# Mutating a nanobody against a Pedobacter T9SS type A sorting domain-containing protein

Target sequence: MPEIKANIQPYKPSYMSIGGSGMFNTYSTIPKSATTANGKDKLLSIVKIYPNPVEDQLNIILSIGKDGTQTTIKIIDLLGNEVVTLANERLNAGEQTKSFTIPSRLNAGIYFLRVVAGSESQVKRISVL

Starting nanobody, numbered sequentially along the chain: QVQLQESGGGLVQAGGSLRLSCTTSGFTGSIIAVSWFRQAPGEEREFVGAIFLEDGSTYYADSVKGRFTISRDNAKNTFYLQMNSLKTEDTAVYYCAALDIYMLLQGNQAYWGQGTQVTVSS

All structures and changes in binding described here are computed predictions, not measurements.

## Gly29Ser

With Gly29Ser, predicted binding deteriorates relative to the starting nanobody, which remains our reference. Neither residue at this CDR1 position holds a contact with the target. The binder repositions, its Met103 meeting target Leu79 and its Gln109 losing a hydrogen bond to target Asn81, but nothing local explains the decline.

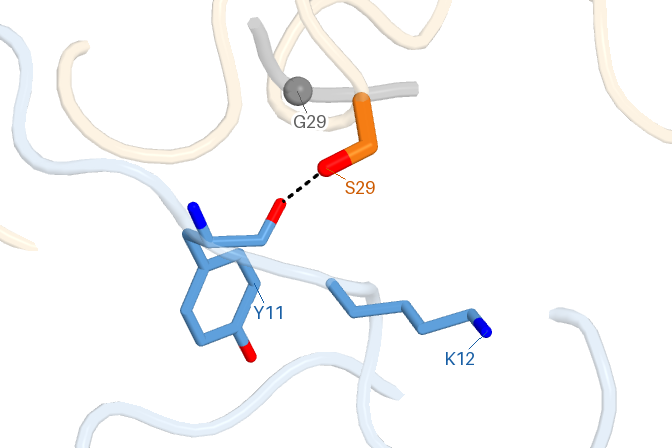
Gly29Ser with target Tyr11 and Lys12, showing the old side chain in gray, the new in orange and target residues in blue. In every panel, a dashed line is a polar contact in that particular model; only those that persist from model to model count as bonds in the text.

## Asp55Gly and Gly107Arg

The Asp55Gly and Gly107Arg variant's modelled affinity is far lower than the reference's. In CDR2, Gly55 gives up the aspartate's salt bridge to target Arg125. In CDR3, where glycine only grazed the target, Arg107 pairs with target Glu82 but approaches the positive Lys74 and Arg114. The lost bridge and charge repulsion could both contribute, and this variant cannot separate them.

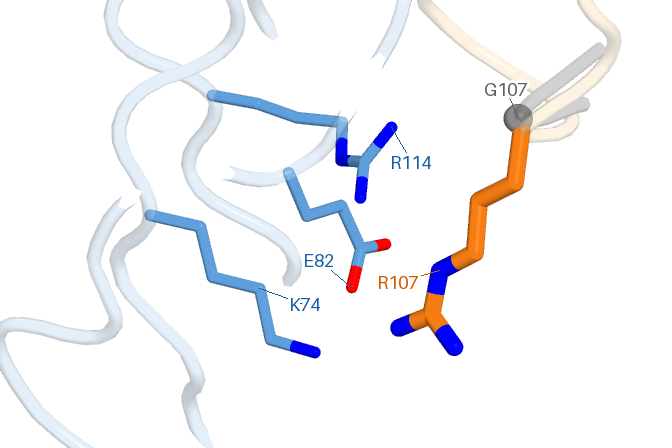
Gly107Arg with target Lys74, Glu82 and Arg114, the old binder superimposed on the new pose.

## Tyr111Leu

As far as predicted binding goes, Tyr111Leu is neutral. Neither side chain at this CDR3 position engages the target consistently. New contacts elsewhere bring no net benefit, so Tyr111 stays.

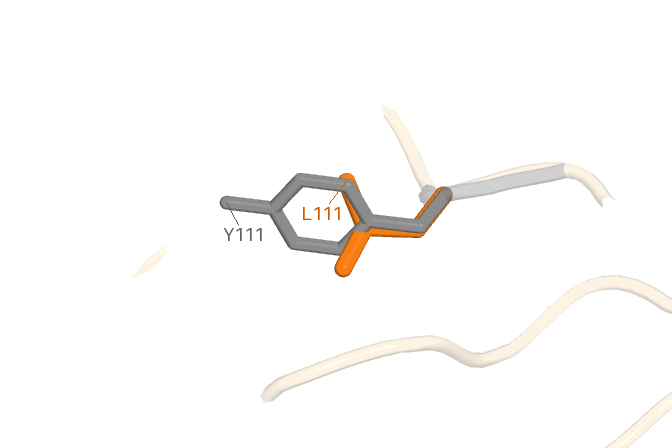
Tyr111Leu in superposition, with no target residue near enough to draw.

## Phe52Met

Phe52Met is predicted to help binding and joins the reference. This CDR2 methionine lies against the same target residues as the ring it replaces: Leu78, Ile110, Phe112 and Arg125. The binder resettles, gaining hydrogen bonds from its Glu54 to the target's Asn25 backbone and from its Leu105 backbone to target Ser121. A flexible hydrophobic chain may cover this largely nonpolar patch while letting the loops sit better.

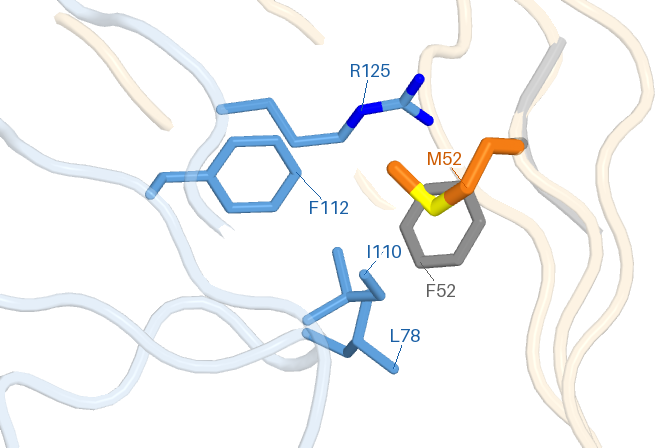
Phe52Met in superposition, with target Leu78, Ile110, Phe112 and Arg125.

## Glu54Asp

With Glu54Asp, computed binding is essentially unchanged, and glutamate stays. In CDR2, Glu54 touches target Phe24 and hydrogen-bonds to Asn25. The shorter aspartate keeps one bond to Asn25, loses the backbone bond and Phe24, and forms a salt bridge with target Arg125, apparently an even trade.

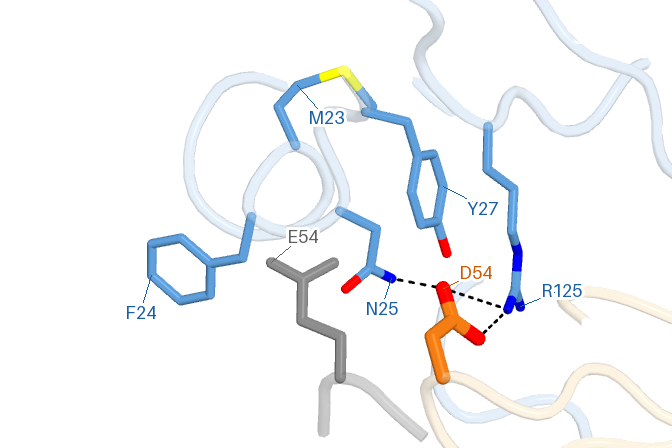
Glu54Asp with target Met23, Phe24, Asn25, Tyr27 and Arg125.

## Asp55Tyr

The Asp55Tyr variant's expected affinity is lower than the reference's. Tyrosine finds no lasting contact to replace the salt bridge with target Arg125, and binder Phe47 leaves target Leu78. Both variants that remove Asp55 fare worse, suggesting that its negative charge matters.

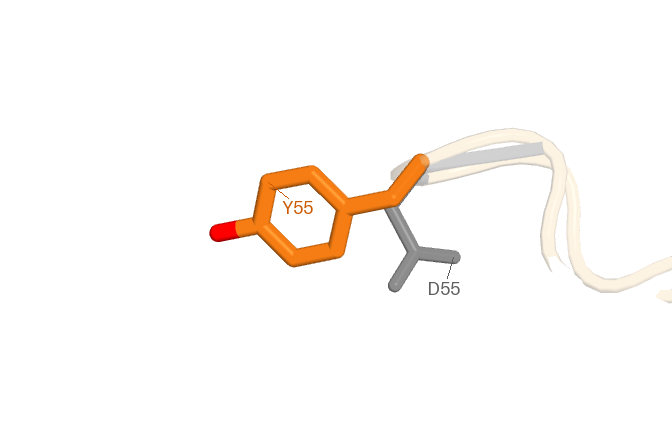
Asp55Tyr in superposition, with no target residue within drawing range.

## Leu105Ser

For predicted binding, Leu105Ser is severely detrimental. This CDR3 leucine spans two target segments, the loop at Tyr27, Ser28 and Thr29 and the strand at Ser121, Gln122 and Val123. Serine only touches Thr29 and hydrogen-bonds to Ser121, probably being too small and polar to fill the space.

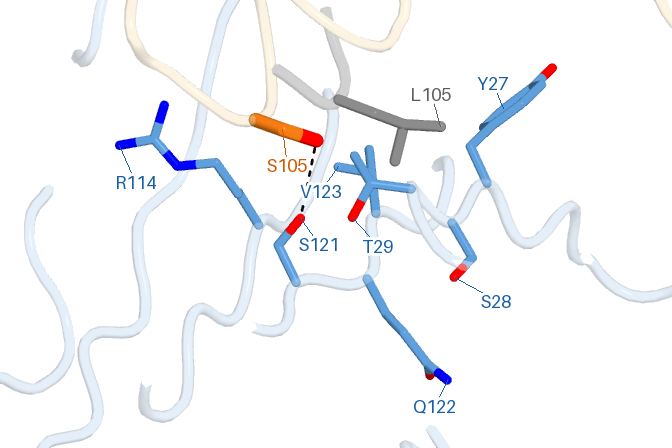
Leu105Ser with target Tyr27, Ser28, Thr29, Arg114, Ser121, Gln122 and Val123.

## Ala33Val and Ser57Met

Ala33Val and Ser57Met together help modelled binding, and both enter the reference. In CDR1, Val33 brushes target Leu78, as alanine did, and now Phe112 too. In CDR2, Met57 only skims target Arg125, like serine before it.

As the binder adjusts, its Ile32 gains target Tyr27, its Leu99 moves from target Phe112 to Leu79 and Gly80, and its Met52 leaves target Leu78. The benefit may therefore be indirect, and neither mutation can be credited alone.

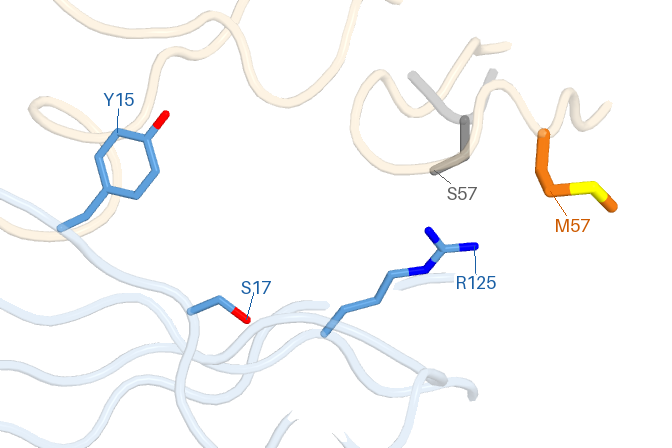
Ser57Met with target Tyr15, Ser17 and Arg125.

## Gly29Ser revisited

With Gly29Ser on this reference, predicted binding holds level, and glycine stays. Position 29 still has no stable partner, although binder Val33 and Leu99 settle against target Phe112. The earlier penalty seems to depend on the surrounding sequence.

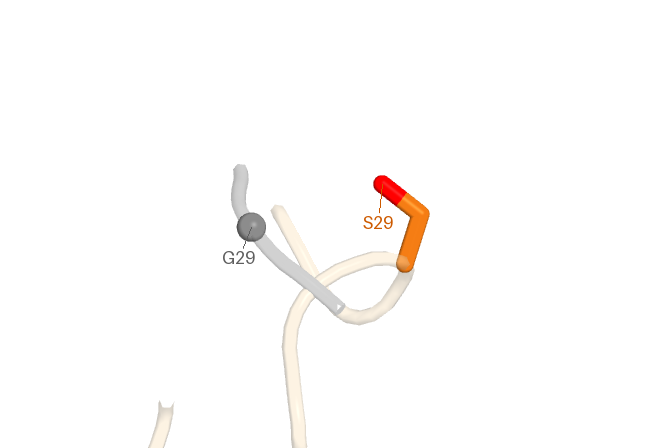
Gly29Ser in superposition, with no target residue close enough to show.

## Leu105Gln

The Leu105Gln variant's computed affinity is lower than the reference's. Glutamine preserves the backbone hydrogen bond to target Ser121 but none of leucine's packing, and binder Ile32 and Glu54 lose contacts with the target loop. Since glutamine is roughly leucine's size, hydrophobic character seems to matter as well as bulk.

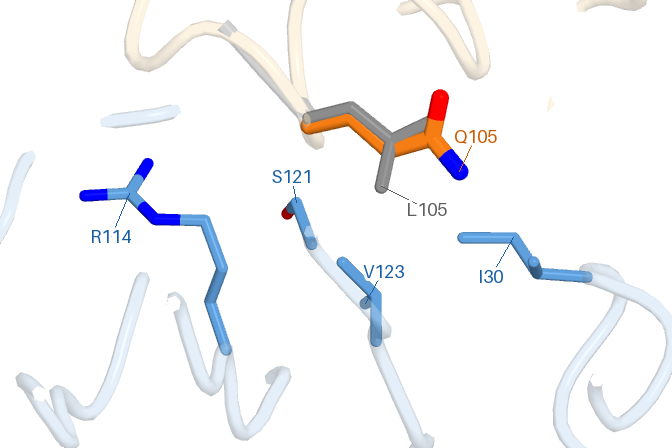
Leu105Gln in superposition, with target Ile30, Arg114, Ser121 and Val123.

## Glu54Asp revisited

In terms of predicted binding, Glu54Asp is again neutral and is not kept. Glutamate's contacts with target Phe24, Asn25 and now Tyr27 give way to a salt bridge with Arg125. The two acids appear to serve equally through different partners.

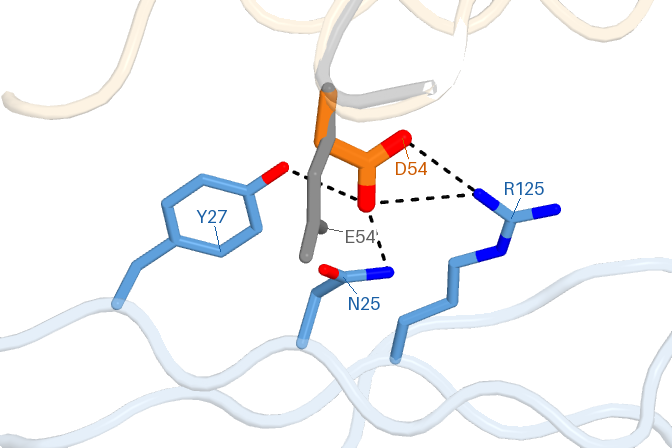
Glu54Asp in superposition, with target Asn25, Tyr27 and Arg125.

## Gln109Leu

Gln109Leu seems not to matter for modelled binding, so glutamine stays. This CDR3 position exchanges a hydrogen bond to target Asn81 for packing against Gly80 and Asn81, which plausibly compensates.

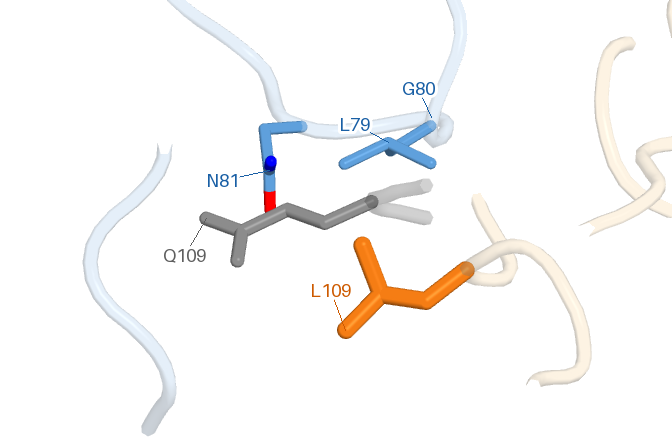
Gln109Leu with target Leu79, Gly80 and Asn81.

## Ile101Ser

With Ile101Ser, expected binding is about the same, and the reference stands. Serine in this CDR3 position still touches target Tyr27, as isoleucine does, so a large hydrophobic side chain appears unnecessary here.

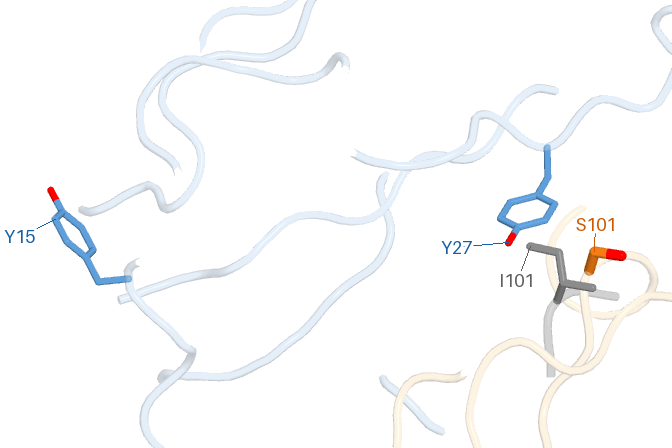
Ile101Ser with target Tyr15 and Tyr27.

## Tyr102Phe

The Tyr102Phe variant's predicted affinity matches that of the reference, which is retained. Neither ring at this CDR3 position keeps hold of the target, which probably explains why the hydroxyl is dispensable.

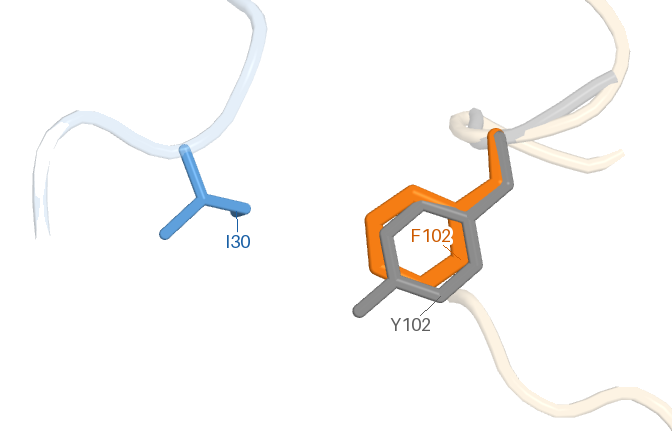
Tyr102Phe in superposition, with target Ile30.

## Leu105Asp

As far as computed binding goes, Leu105Asp is detrimental. Aspartate hydrogen-bonds to target Thr29 and forms a salt bridge with Arg114, but leucine's broad packing disappears, and binder Leu104 loses target Ile76 and Phe112. As with serine and glutamine, polar bonds seem a poor substitute for nonpolar contact here.

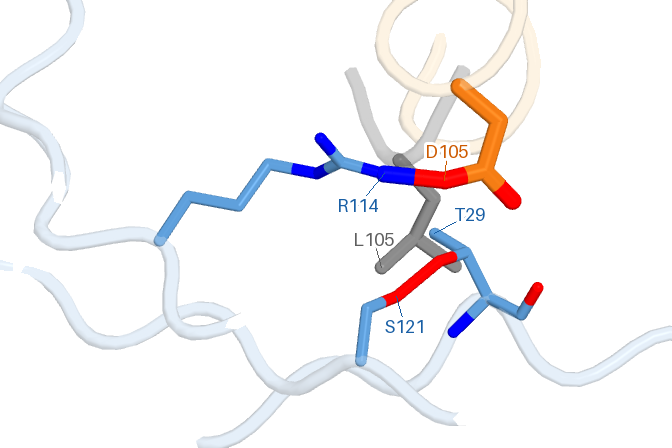
Leu105Asp in superposition, with target Thr29, Arg114 and Ser121.

## Glu54Asp and Tyr102Arg

Glu54Asp with Tyr102Arg makes little difference to predicted binding, and neither is adopted. Asp54 still touches target Asn25 and again trades hydrogen bonds for the Arg125 salt bridge. Arg102, like tyrosine, finds no regular partner on the target.

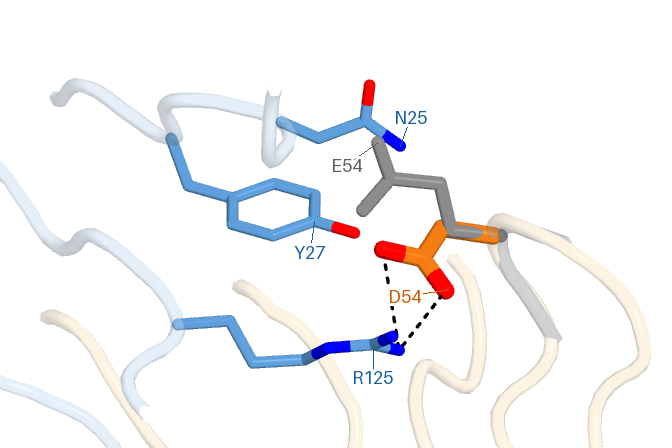
Glu54Asp from the double variant in superposition, with target Asn25, Tyr27 and Arg125.

## Ile101Arg

With Ile101Arg, modelled binding deteriorates. Arginine loses target Tyr27 and only grazes Val123. Binder Ile32 also leaves Tyr27, and binder Glu54 loses its hydrogen bonds to target Asn25. Because serine is tolerated, arginine's length or charge is a likelier cause than lost hydrophobicity.

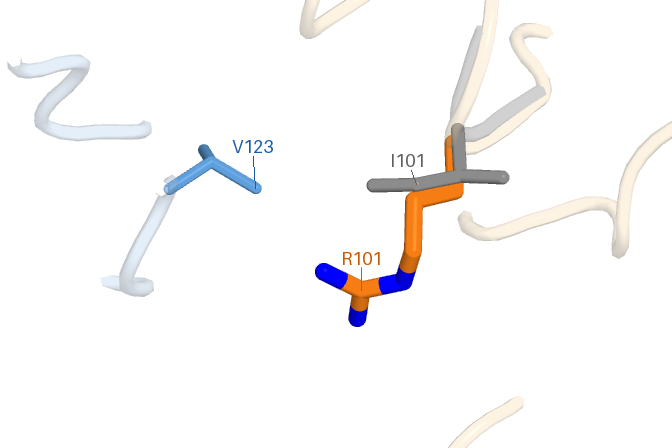
Ile101Arg in superposition, with target Val123.

## Ser30Asp

The Ser30Asp variant's expected affinity is level with the reference's, so serine stays. Binder Met52 regains target Leu78, but neither residue at this CDR1 position maintains a contact, leaving the new charge with no evident role.

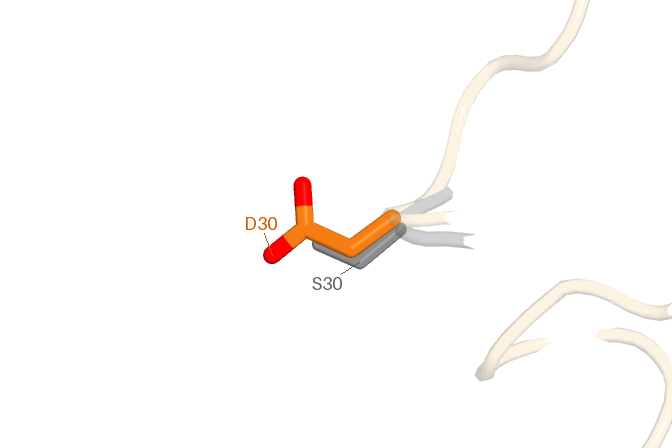
Ser30Asp in superposition, with no target residue near enough to appear.

## The resulting design

The best design carries Ala33Val, Phe52Met and Ser57Met. Its interface is modelled with confidence, and its predicted binding is far better than the starting nanobody's.

Final sequence: QVQLQESGGGLVQAGGSLRLSCTTSGFTGSIIVVSWFRQAPGEEREFVGAIMLEDGMTYYADSVKGRFTISRDNAKNTFYLQMNSLKTEDTAVYYCAALDIYMLLQGNQAYWGQGTQVTVSS

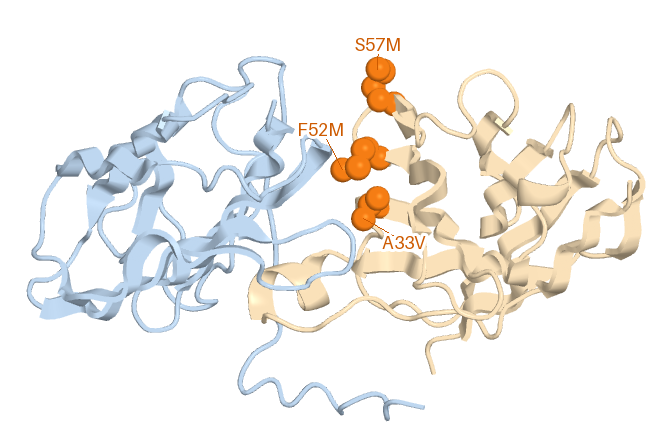
The whole final complex, with the target pale blue, the binder pale orange and the mutated side chains as orange spheres.

## What this target wants from a binder

The predictions favor hydrophobic coverage of the target's strands and adjoining loops. Binder Leu105 bridges the target segments around Tyr27 and Val123, while binder Leu104 covers target Ile76, Phe112 and Val123. Binder Ile32, Met52 and Tyr59 extend the coverage around target Ile110 and Phe112, with methionine preferred to phenylalanine at 52. Binder Phe37, Leu99, Ala110 and Trp112 surround target Leu79, though no variant tests them. Val33 and Met57 are favored as a pair in the binder.

They also favor acidic CDR2 residues: Asp55 facing target Arg125, and either acid at 54. Binder positions 30, 102, 109 and 111 tolerate the substitutions tried. The predictions disfavor polar residues at 105, removal of Asp55 and arginine at 101, while arginine at 107 is suspect but untested alone.